# Predicted effects of nanobody substitutions at the Trp20–Leu102 face of a CHY-type domain

Target, CHY-type domain-containing protein: MSRPTVRGAVIDDQTRCRHWHGPYDVVAIKFACCGDFYPCISCHAEATEHPVRRWPISQRADPAVLCGVCGHLLTIDDYLVATSCPACSAAFNPRCSLHHHLYFELAGETGSAAPDPNAKVEM

Starting binder, a 115-residue nanobody (VHH): QVQLQESGGGLVQAGGSLRLSCAASGSIDEDGYLTWYRQAPGKQREWVATMVYRGVTIYASSVEGRFTLSRDNAKNTVYLQMNSLKPEDTAVYYCNLEDYENNYWGQGTQVTVSS

Structure prediction before any mutation:
Amino acid sequence: MSRPTVRGAVIDDQTRCRHWHGPYDVVAIKFACCGDFYPCISCHAEATEHPVRRWPISQRADPAVLCGVCGHLLTIDDYLVATSCPACSAAFNPRCSLHHHLYFELAGETGSAAPDPNAKVEM
Amino acid sequence: QVQLQESGGGLVQAGGSLRLSCAASGSIDEDGYLTWYRQAPGKQREWVATMVYRGVTIYASSVEGRFTLSRDNAKNTVYLQMNSLKPEDTAVYYCNLEDYENNYWGQGTQVTVSS
């Protein structure tokens, strides 16, 4: 089976987009509201007129995450704890964990990254 | 380089309203994520709401229907309108602006909701 079509402002075949295109921005997300894959929430917002709906906690077994490097589909549960693709070892952008709540409902909705006003942003 | 400054916090009775402001010292990239977080004493910082491209907004379940994000580009300012406040909304509220290359934080503004 070929990998799903990724919509939005995609700029390469590893699912980087106009908004997020660093070496580790290789993930696309299936959106709960429409079932289509996009590299990021901004790509979805540009391409659609329907409201965004996040995946409910009860649906985390859905294979809603695409590794753009190798085409492997991860379940939401597996993606939420991943730092790299389990099939091809491609590293995922470590900043992705700061954005999980945009796509998936999280228990407690506490962020793992506490803001530190004096901390340097690491690339 | 952008600096963010929150304001509008204070003490309010339950059921009341406050509007928080996050003023930016320069132009805000419309491709960025404009986020409010909050942190209560002894708790981890939690996500409140995010505005993405062209003003699409997403809210944490605990605040949906009560809080509204908006943006005034002429003033380089993001607002968080907080209605129907509850004591559990008590926290320091932080404004964040993140894009591909940048991640800026404000210093925080205290919100205290008395019962």

Residues were numbered sequentially along each chain shown. Every structure, and every effect of a sequence change, was computed with a structure prediction model; nothing was measured.

The modelled site combined target helix residues, including Ile41, Ala45, Glu46, Arg95, Leu98, His99 and Leu102, with loops around Trp20 and His21 and from Glu105 to Pro115. It therefore offered greasy patches beside charged and polar groups. In the starting binder, Tyr33 of CDR1 lay against target Trp20, Ile41, His99 and Leu102 and hydrogen-bonded to Trp20. CDR2 covered the helix around Ile41 and Ala45. In CDR3, Glu98 formed a salt bridge with target Arg95, and Tyr100 sat near Trp20 and His21. The framework residues Arg45, Glu46 and Trp47 reached the 105–115 loop. Each mutant below was compared with the template, meaning the best design up to that point.

## 1. Tyr100 to Gln

With Tyr100 to Gln in CDR3, the overall complex was predicted to be more tightly bound, and the mutant became the template. Tyr100 had packed against target Trp20, His21 and Gly22. Gln100 kept the contacts with Trp20 and His21, and its side chain added hydrogen bonds to both the side chain and the backbone of His21. The binder's backbone bond to target Arg95 was retained. One possible reason for the gain is that a side chain smaller than Tyr suited this spot better.

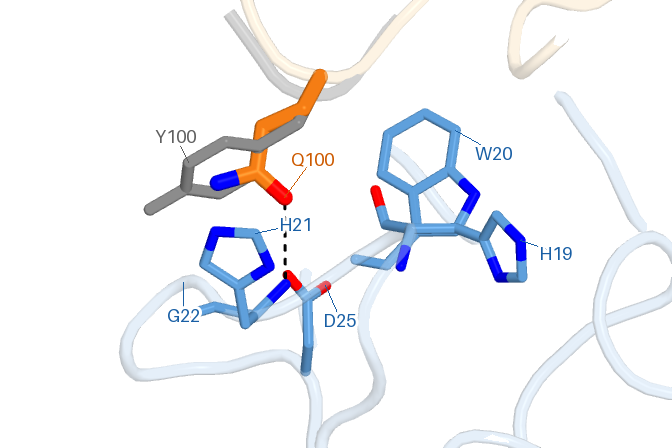
Close-up of Tyr100 to Gln, with the old side chain in gray, the new one in orange and target residues His19, Trp20, His21, Gly22 and Asp25 in blue. Dashes in these pictures mark polar contacts in a single prediction; the text goes by what most predictions agree on, which may be fewer bonds.

## 2. Tyr53 to Val

With Tyr53 to Val in CDR2, the binder likely ranked above the template, and the substitution was carried forward. Tyr53 had rested on target Ala45 and Glu46. Val53 touched Ser42 and Glu46 instead, while the neighbouring binder residue Arg54 gained a contact with Glu46. The smaller Val may have left more room for Arg54 beside the acidic Glu46, although the contacts alone do not prove this.

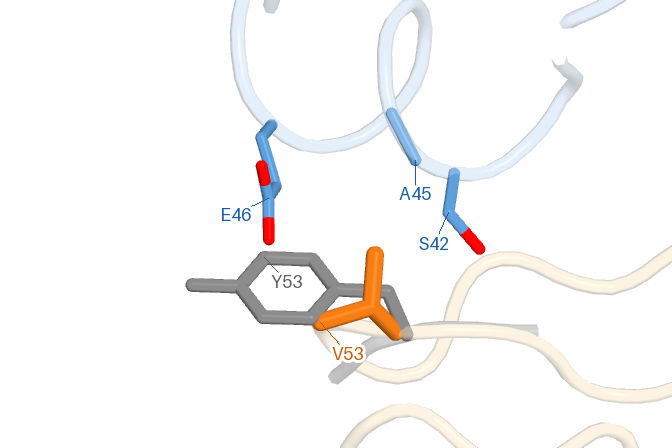
Close-up of Tyr53 to Val, with target residues Ser42, Ala45 and Glu46.

## 3. Asp31 to Tyr

Our model suggested that Asp31 to Tyr in CDR1 did not affect recognition of the target, so the template was kept. Asp31 had packed against target His19 and lay near Glu46, which carries the same negative charge. Tyr31 made no lasting contact with the target. Losing one modest contact along with an unfavorable charge pairing may have roughly balanced out.

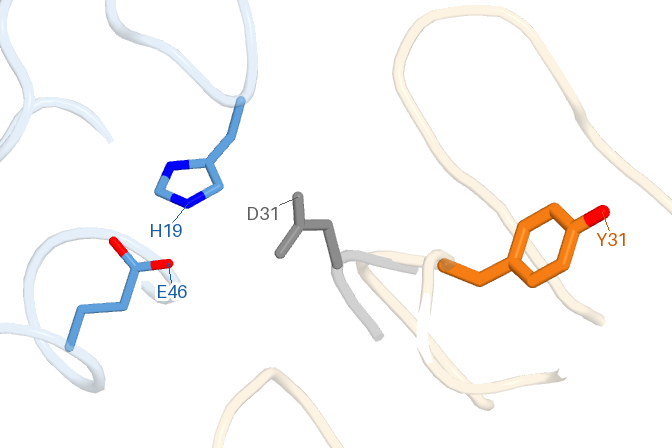
Close-up of Asp31 to Tyr, with target residues His19 and Glu46.

## 4. Val52 to Ile

With Val52 to Ile in CDR2, the overall complex was predicted to be just as tightly bound, and the template stayed in place. Val52 sat against target Ile41, and Ile52 did the same. Both side chains are nonpolar and similar in size, which probably explains why so little changed.

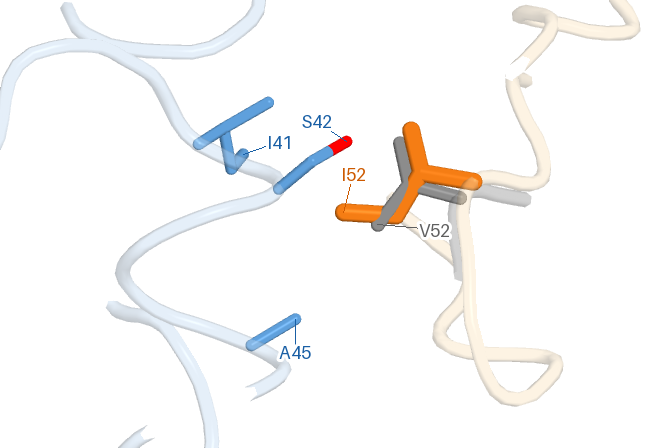
Close-up of Val52 to Ile, with target residues Ile41, Ser42 and Ala45.

## 5. Asn103 to Asp

With Asn103 to Asp in CDR3, the binder likely ranked alongside the template, which was not replaced. Asn103 had only grazed target Val121. Asp103 shifted to an equally faint contact with Arg95, without forming a salt bridge. As neither side chain was firmly engaged, a small effect was to be expected.

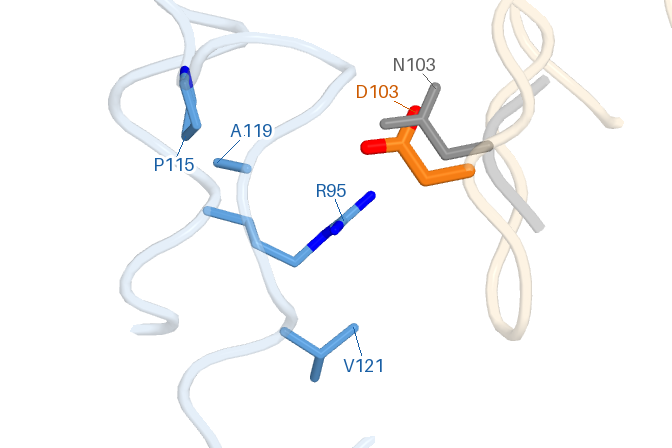
Close-up of Asn103 to Asp, with target residues Arg95, Pro115, Ala119 and Val121.

## 6. Tyr33 to Asn and Val52 to His

Our model suggested that Tyr33 to Asn combined with Val52 to His strongly hindered recognition of the target, and the pair was dropped. Tyr33 had packed against target Trp20, Ile41, His99 and Leu102 and hydrogen-bonded to Trp20. Asn33 lost that bond and kept only weak contacts with Trp20, His99 and Leu102. His52 still lay against Ile41, but binder residues Val53 and Val56 lost their contacts with Glu46 and Ala45. Small, polar Asn probably could not replace the broad aromatic surface of Tyr. The two substitutions were made together, however, so their shares of the large predicted loss cannot be separated.

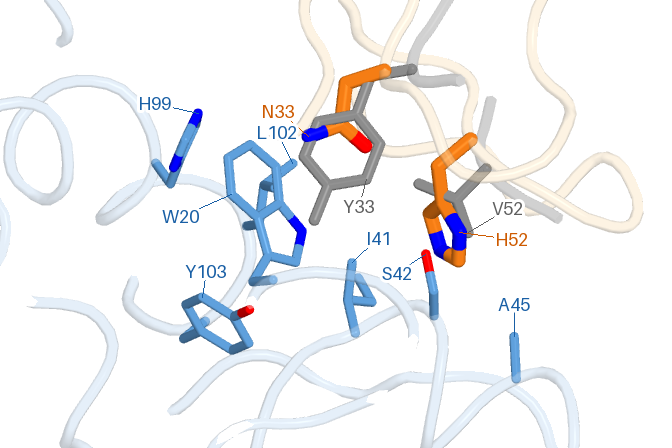
Close-up of Tyr33 to Asn and Val52 to His, with target residues Trp20, Ile41, Ser42, Ala45, His99, Leu102 and Tyr103.

## 7. Glu30 to Lys and Asn103 to Leu

With Glu30 to Lys in CDR1 and Asn103 to Leu in CDR3, the overall complex was predicted to be more tightly bound, and both substitutions entered the template. Glu30 had made no lasting contact, whereas Lys30 came near target Arg18, which has the same positive charge. Asn103 had only skimmed Val121, whereas Leu103 packed against Leu98 and Pro115. The new nonpolar contacts offer a plausible reason for the gain, but no mutant tested Leu103 without Lys30, so the credit remains unassigned.

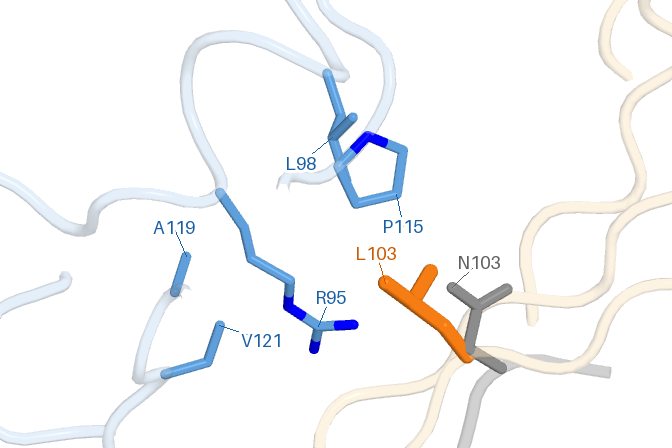
Close-up of Asn103 to Leu, with target residues Arg95, Leu98, Pro115, Ala119 and Val121.

## 8. Arg54 to Lys and Gln100 to Ile

With Arg54 to Lys in CDR2 and Gln100 to Ile in CDR3, the binder likely ranked alongside the template, which was retained. Arg54 had formed a salt bridge with target Glu49, a hydrogen bond to the backbone of Ala45 and a contact with Glu46; Lys54 kept only the last. Ile100 still packed against Trp20 and His21 but lost both side-chain hydrogen bonds to His21. The lost polar contacts brought no clear predicted penalty, and the remaining contacts do not explain why.

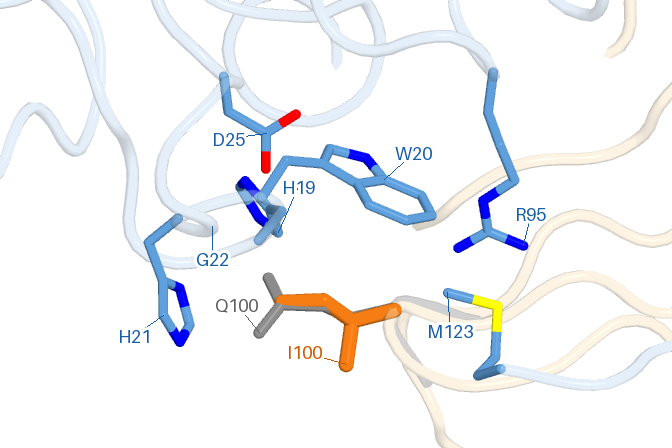
Close-up of Gln100 to Ile, with target residues His19, Trp20, His21, Gly22, Asp25, Arg95 and Met123.

## 9. Glu98 to Val

Our model suggested that Glu98 to Val in CDR3 hindered recognition of the target, and the template was unchanged. Glu98 had formed a salt bridge with target Arg95, hydrogen-bonded to His99 and packed against Trp20. Val98 made only light contacts with Trp20, Leu98 and His99. The backbone hydrogen bonds from binder residues Asp99 and Gln100 to Arg95 also disappeared. The likely reason is that uncharged Val cannot pair with the positive Arg95.

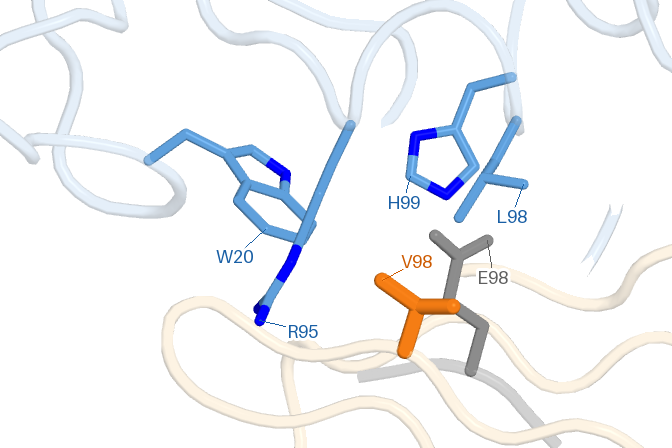
Close-up of Glu98 to Val, with target residues Trp20, Arg95, Leu98 and His99.

## 10. Asp31 to Ser and Glu101 to Leu

With Asp31 to Ser in CDR1 and Glu101 to Leu in CDR3, the overall complex was predicted to be just as tightly bound, and neither substitution was kept. In this template Asp31 formed a salt bridge with target Arg18 and packed against His19, but also sat near the like-charged Glu46. Ser31 made only slight contacts with His19 and Ser42. Glu101 had grazed Arg95, and Leu101 was no more firmly placed, brushing Arg95, Val121 and Met123. The loss of the Arg18 salt bridge may have been offset by relief from Glu46, though the paired design leaves this open.

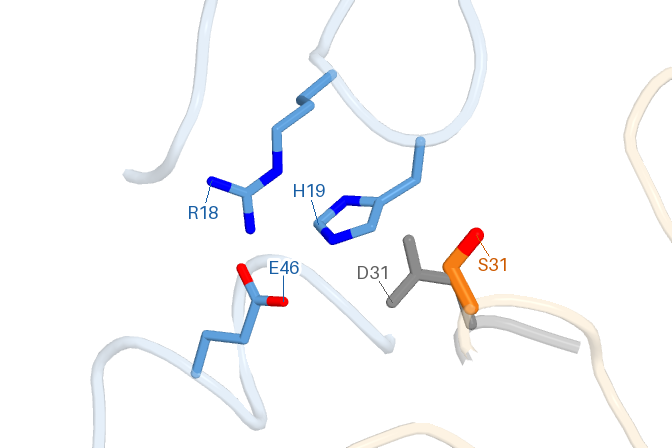
Close-up of Asp31 to Ser, with target residues Arg18, His19 and Glu46.

## 11. Tyr59 to Leu

With Tyr59 to Leu in CDR2, the binder likely ranked alongside the template, which was carried on unchanged. The backbone of Tyr59 had hydrogen-bonded to target Arg54, and Leu59 kept only a faint contact with that residue. Elsewhere, binder Trp47 gained a contact with target Glu109. Since the Tyr side chain had made no listed contact of its own, its loss probably mattered little.

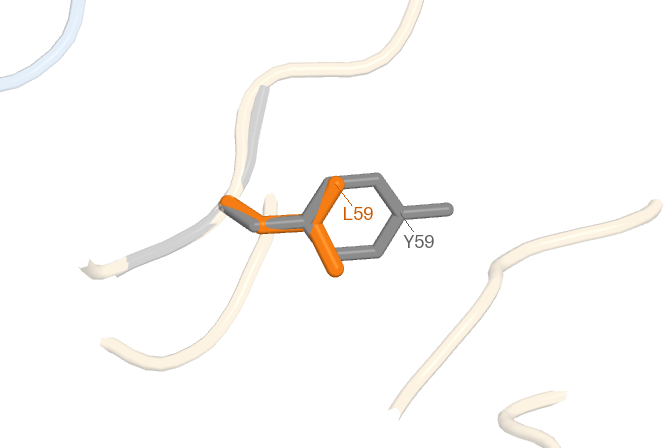
Close-up of Tyr59 to Leu, where no target residue is close enough to be drawn.

## 12. Val52 to Ser

Our model suggested that Val52 to Ser in CDR2 strongly hindered recognition of the target, and the template was kept. Val52 had packed against target Ile41, whereas Ser52 touched Ile41 and Ser42 only lightly. The salt bridge between binder Asp31 and target Arg18 was lost, as was the contact between binder Val53 and Glu46. New contacts, including a hydrogen bond from Thr50 to His101 and a salt bridge from binder Arg54 to Glu46, did not make up for this. Small, polar Ser was probably a poor partner for greasy Ile41.

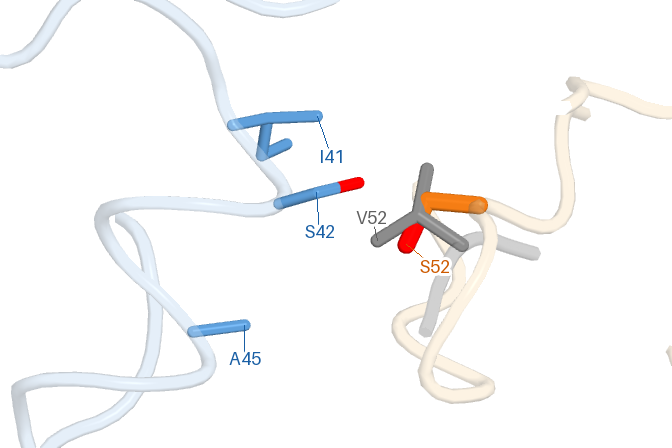
Close-up of Val52 to Ser, with target residues Ile41, Ser42 and Ala45.

## 13. Tyr33 to Phe and Glu98 to Leu

With Tyr33 to Phe in CDR1 and Glu98 to Leu in CDR3, the overall complex was predicted to be much more loosely bound, and the pair was not adopted. Phe33 still packed against target Trp20, Ile41, His99 and Leu102 but lost the hydrogen bond to Trp20. Leu98 lost the salt bridge with Arg95 and the hydrogen bond to His99, keeping contacts with Trp20 and the target's own Leu98. Removing the negative charge opposite Arg95 probably contributed, but the cost of each substitution was not isolated here.

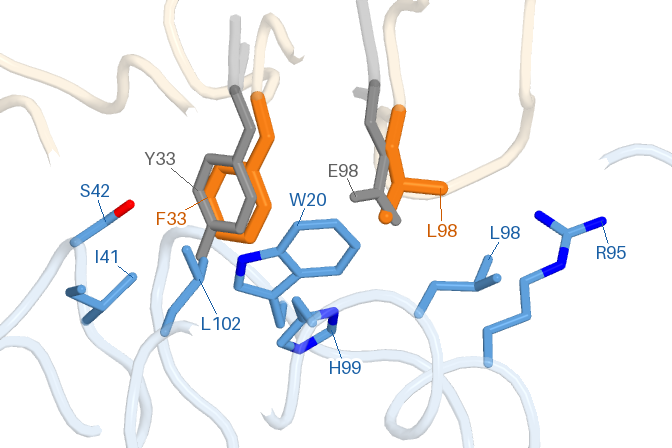
Close-up of Tyr33 to Phe and Glu98 to Leu, with target residues Trp20, Ile41, Ser42, Arg95, Leu98, His99 and Leu102.

## 14. Asp31 to Tyr in the updated template

With Asp31 to Tyr, now tested beside Lys30 and Leu103, the binder likely ranked alongside the template, which stayed as it was. Asp31 had formed a salt bridge with target Arg18, packed against His19 and lain near Glu46. Tyr31 again made no lasting contact, while binder Trp47 gained one with Glu109. As before, losing Asp31 also removed its unfavorable proximity to Glu46, which may have softened the cost.

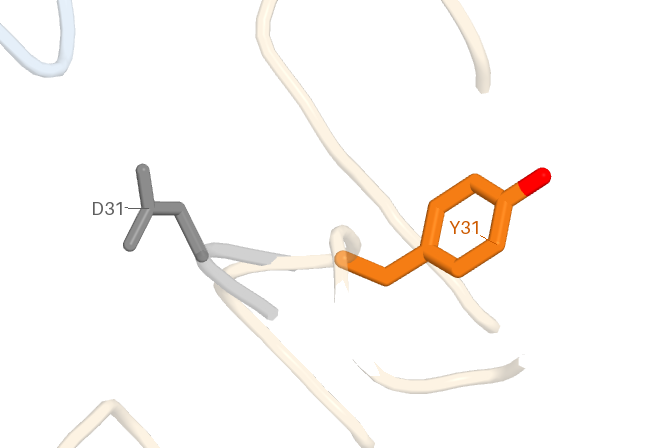
Close-up of Asp31 to Tyr, with the old binder laid onto the new pose and no target residue close enough to be drawn.

## 15. Tyr33 to Arg

Our model suggested that Tyr33 to Arg in CDR1 hindered recognition of the target, and the template was retained. Arg33 kept contacts with target Trp20 and Leu102 and gained a hydrogen bond to His99. It lost the hydrogen bond to Trp20 and the packing against Ile41. A charged, non-aromatic side chain was probably less suited than Tyr to this largely nonpolar and aromatic surface.

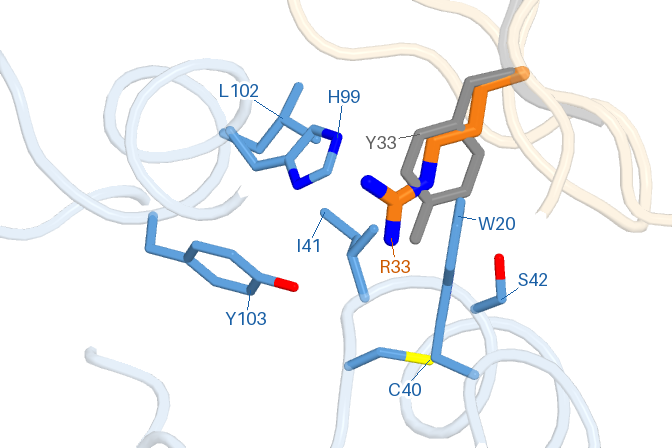
Close-up of Tyr33 to Arg, with target residues Trp20, Cys40, Ile41, Ser42, His99, Leu102 and Tyr103.

## 16. Asp99 to Asn and Gln100 to Asn

With Asp99 to Asn and Gln100 to Asn, both in CDR3, the overall complex was predicted to be just as tightly bound, and the template did not change. Asn99 preserved the backbone hydrogen bond to target Arg95. Asn100 kept its own backbone bond to Arg95 and both side-chain hydrogen bonds to His21, but no longer packed against Trp20. The similar polarity of Gln and Asn probably helped to preserve these contacts.

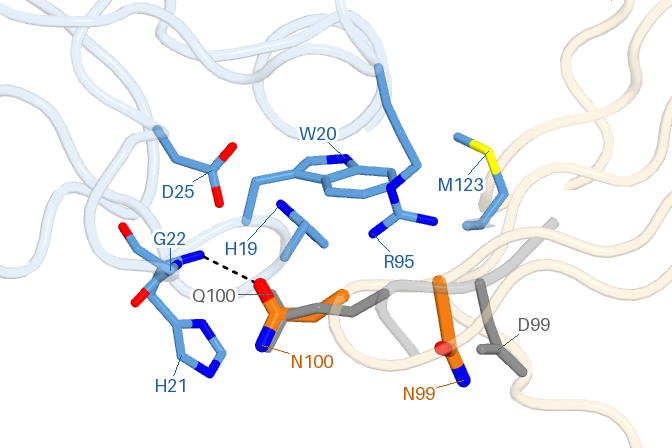
Close-up of Asp99 to Asn and Gln100 to Asn, with target residues His19, Trp20, His21, Gly22, Asp25, Arg95 and Met123.

## 17. Thr50 to Asp

With Thr50 to Asp in CDR2, the binder likely ranked below the template, and the substitution was not kept. Thr50 had packed against target Leu102. Asp50 held that contact and added a hydrogen bond to His101. Even so, binder Trp47 lost its contact with target Arg54, and binder Arg54 lost both its salt bridge with Glu49 and its hydrogen bond to the backbone of Ala45. A negative charge beside nonpolar Leu102 was probably unfavorable.

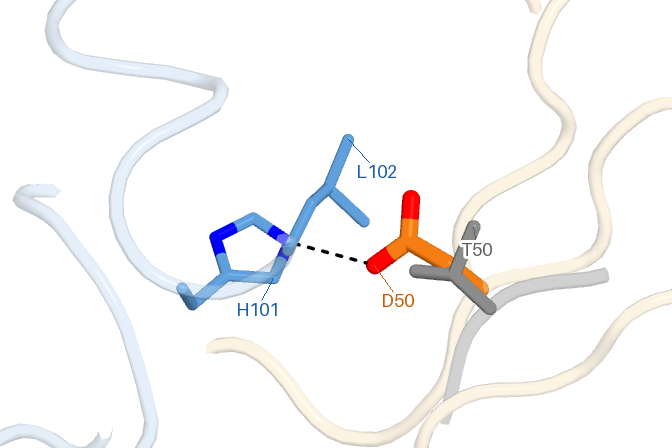
Close-up of Thr50 to Asp, with target residues His101 and Leu102.

## Overall best design

The best design was the template from mutant 7, carrying Glu30 to Lys, Tyr53 to Val, Tyr100 to Gln and Asn103 to Leu. It was predicted to be a far better binder than the starting nanobody, with a confidently modelled interface.

Final binder: QVQLQESGGGLVQAGGSLRLSCAASGSIDKDGYLTWYRQAPGKQREWVATMVVRGVTIYASSVEGRFTLSRDNAKNTVYLQMNSLKPEDTAVYYCNLEDQENLYWGQGTQVTVSS

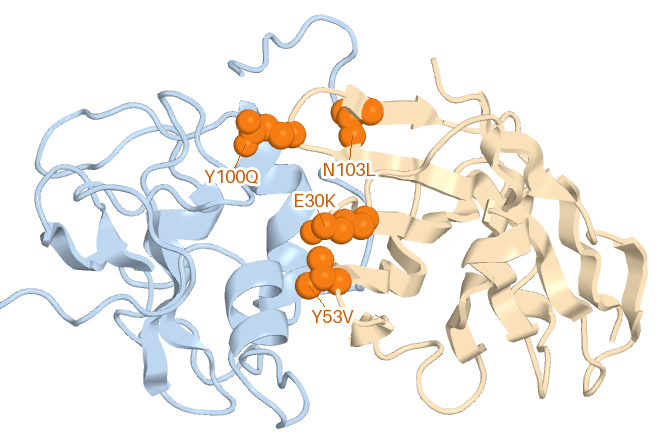
The whole final complex, with the target in pale blue, the binder in pale orange and the side chains that differ from the start shown as orange spheres.

## What this target wants from a binder

The predictions favored a nonpolar side chain at binder position 52, facing target Ile41. Val and Ile performed alike, whereas Ser was much worse; His also appeared in a much weaker design, but alongside a change at position 33. At that position, Tyr was the best choice tried against Trp20, Ile41, His99 and Leu102. Arg was worse on its own, while Asn and Phe were tested only in pairs that fared far worse.

Position 98 favored an acidic side chain opposite target Arg95. Val lowered the predicted ranking by itself, and Leu did not rescue the site when paired with Phe33. At position 50, Thr was favored over Asp beside Leu102, even though Asp gained a hydrogen bond.

Smaller side chains than Tyr were favored at positions 53 and 100. Val improved the first and Gln the second, while Ile and Asn at position 100 held level in paired mutants. Hydrogen bonds to His21 therefore seem optional. Leu at position 103 is a reasonable choice near Leu98 and Pro115, although its benefit was never separated from that of Lys30.

Position 31 tolerated Asp or Tyr, and Ser in a paired test, while position 59 accepted Leu. These look like freer sites for adjusting other properties. The main things to avoid are polar replacements facing Ile41, loss of the Tyr at position 33, and loss of the negative charge opposite Arg95.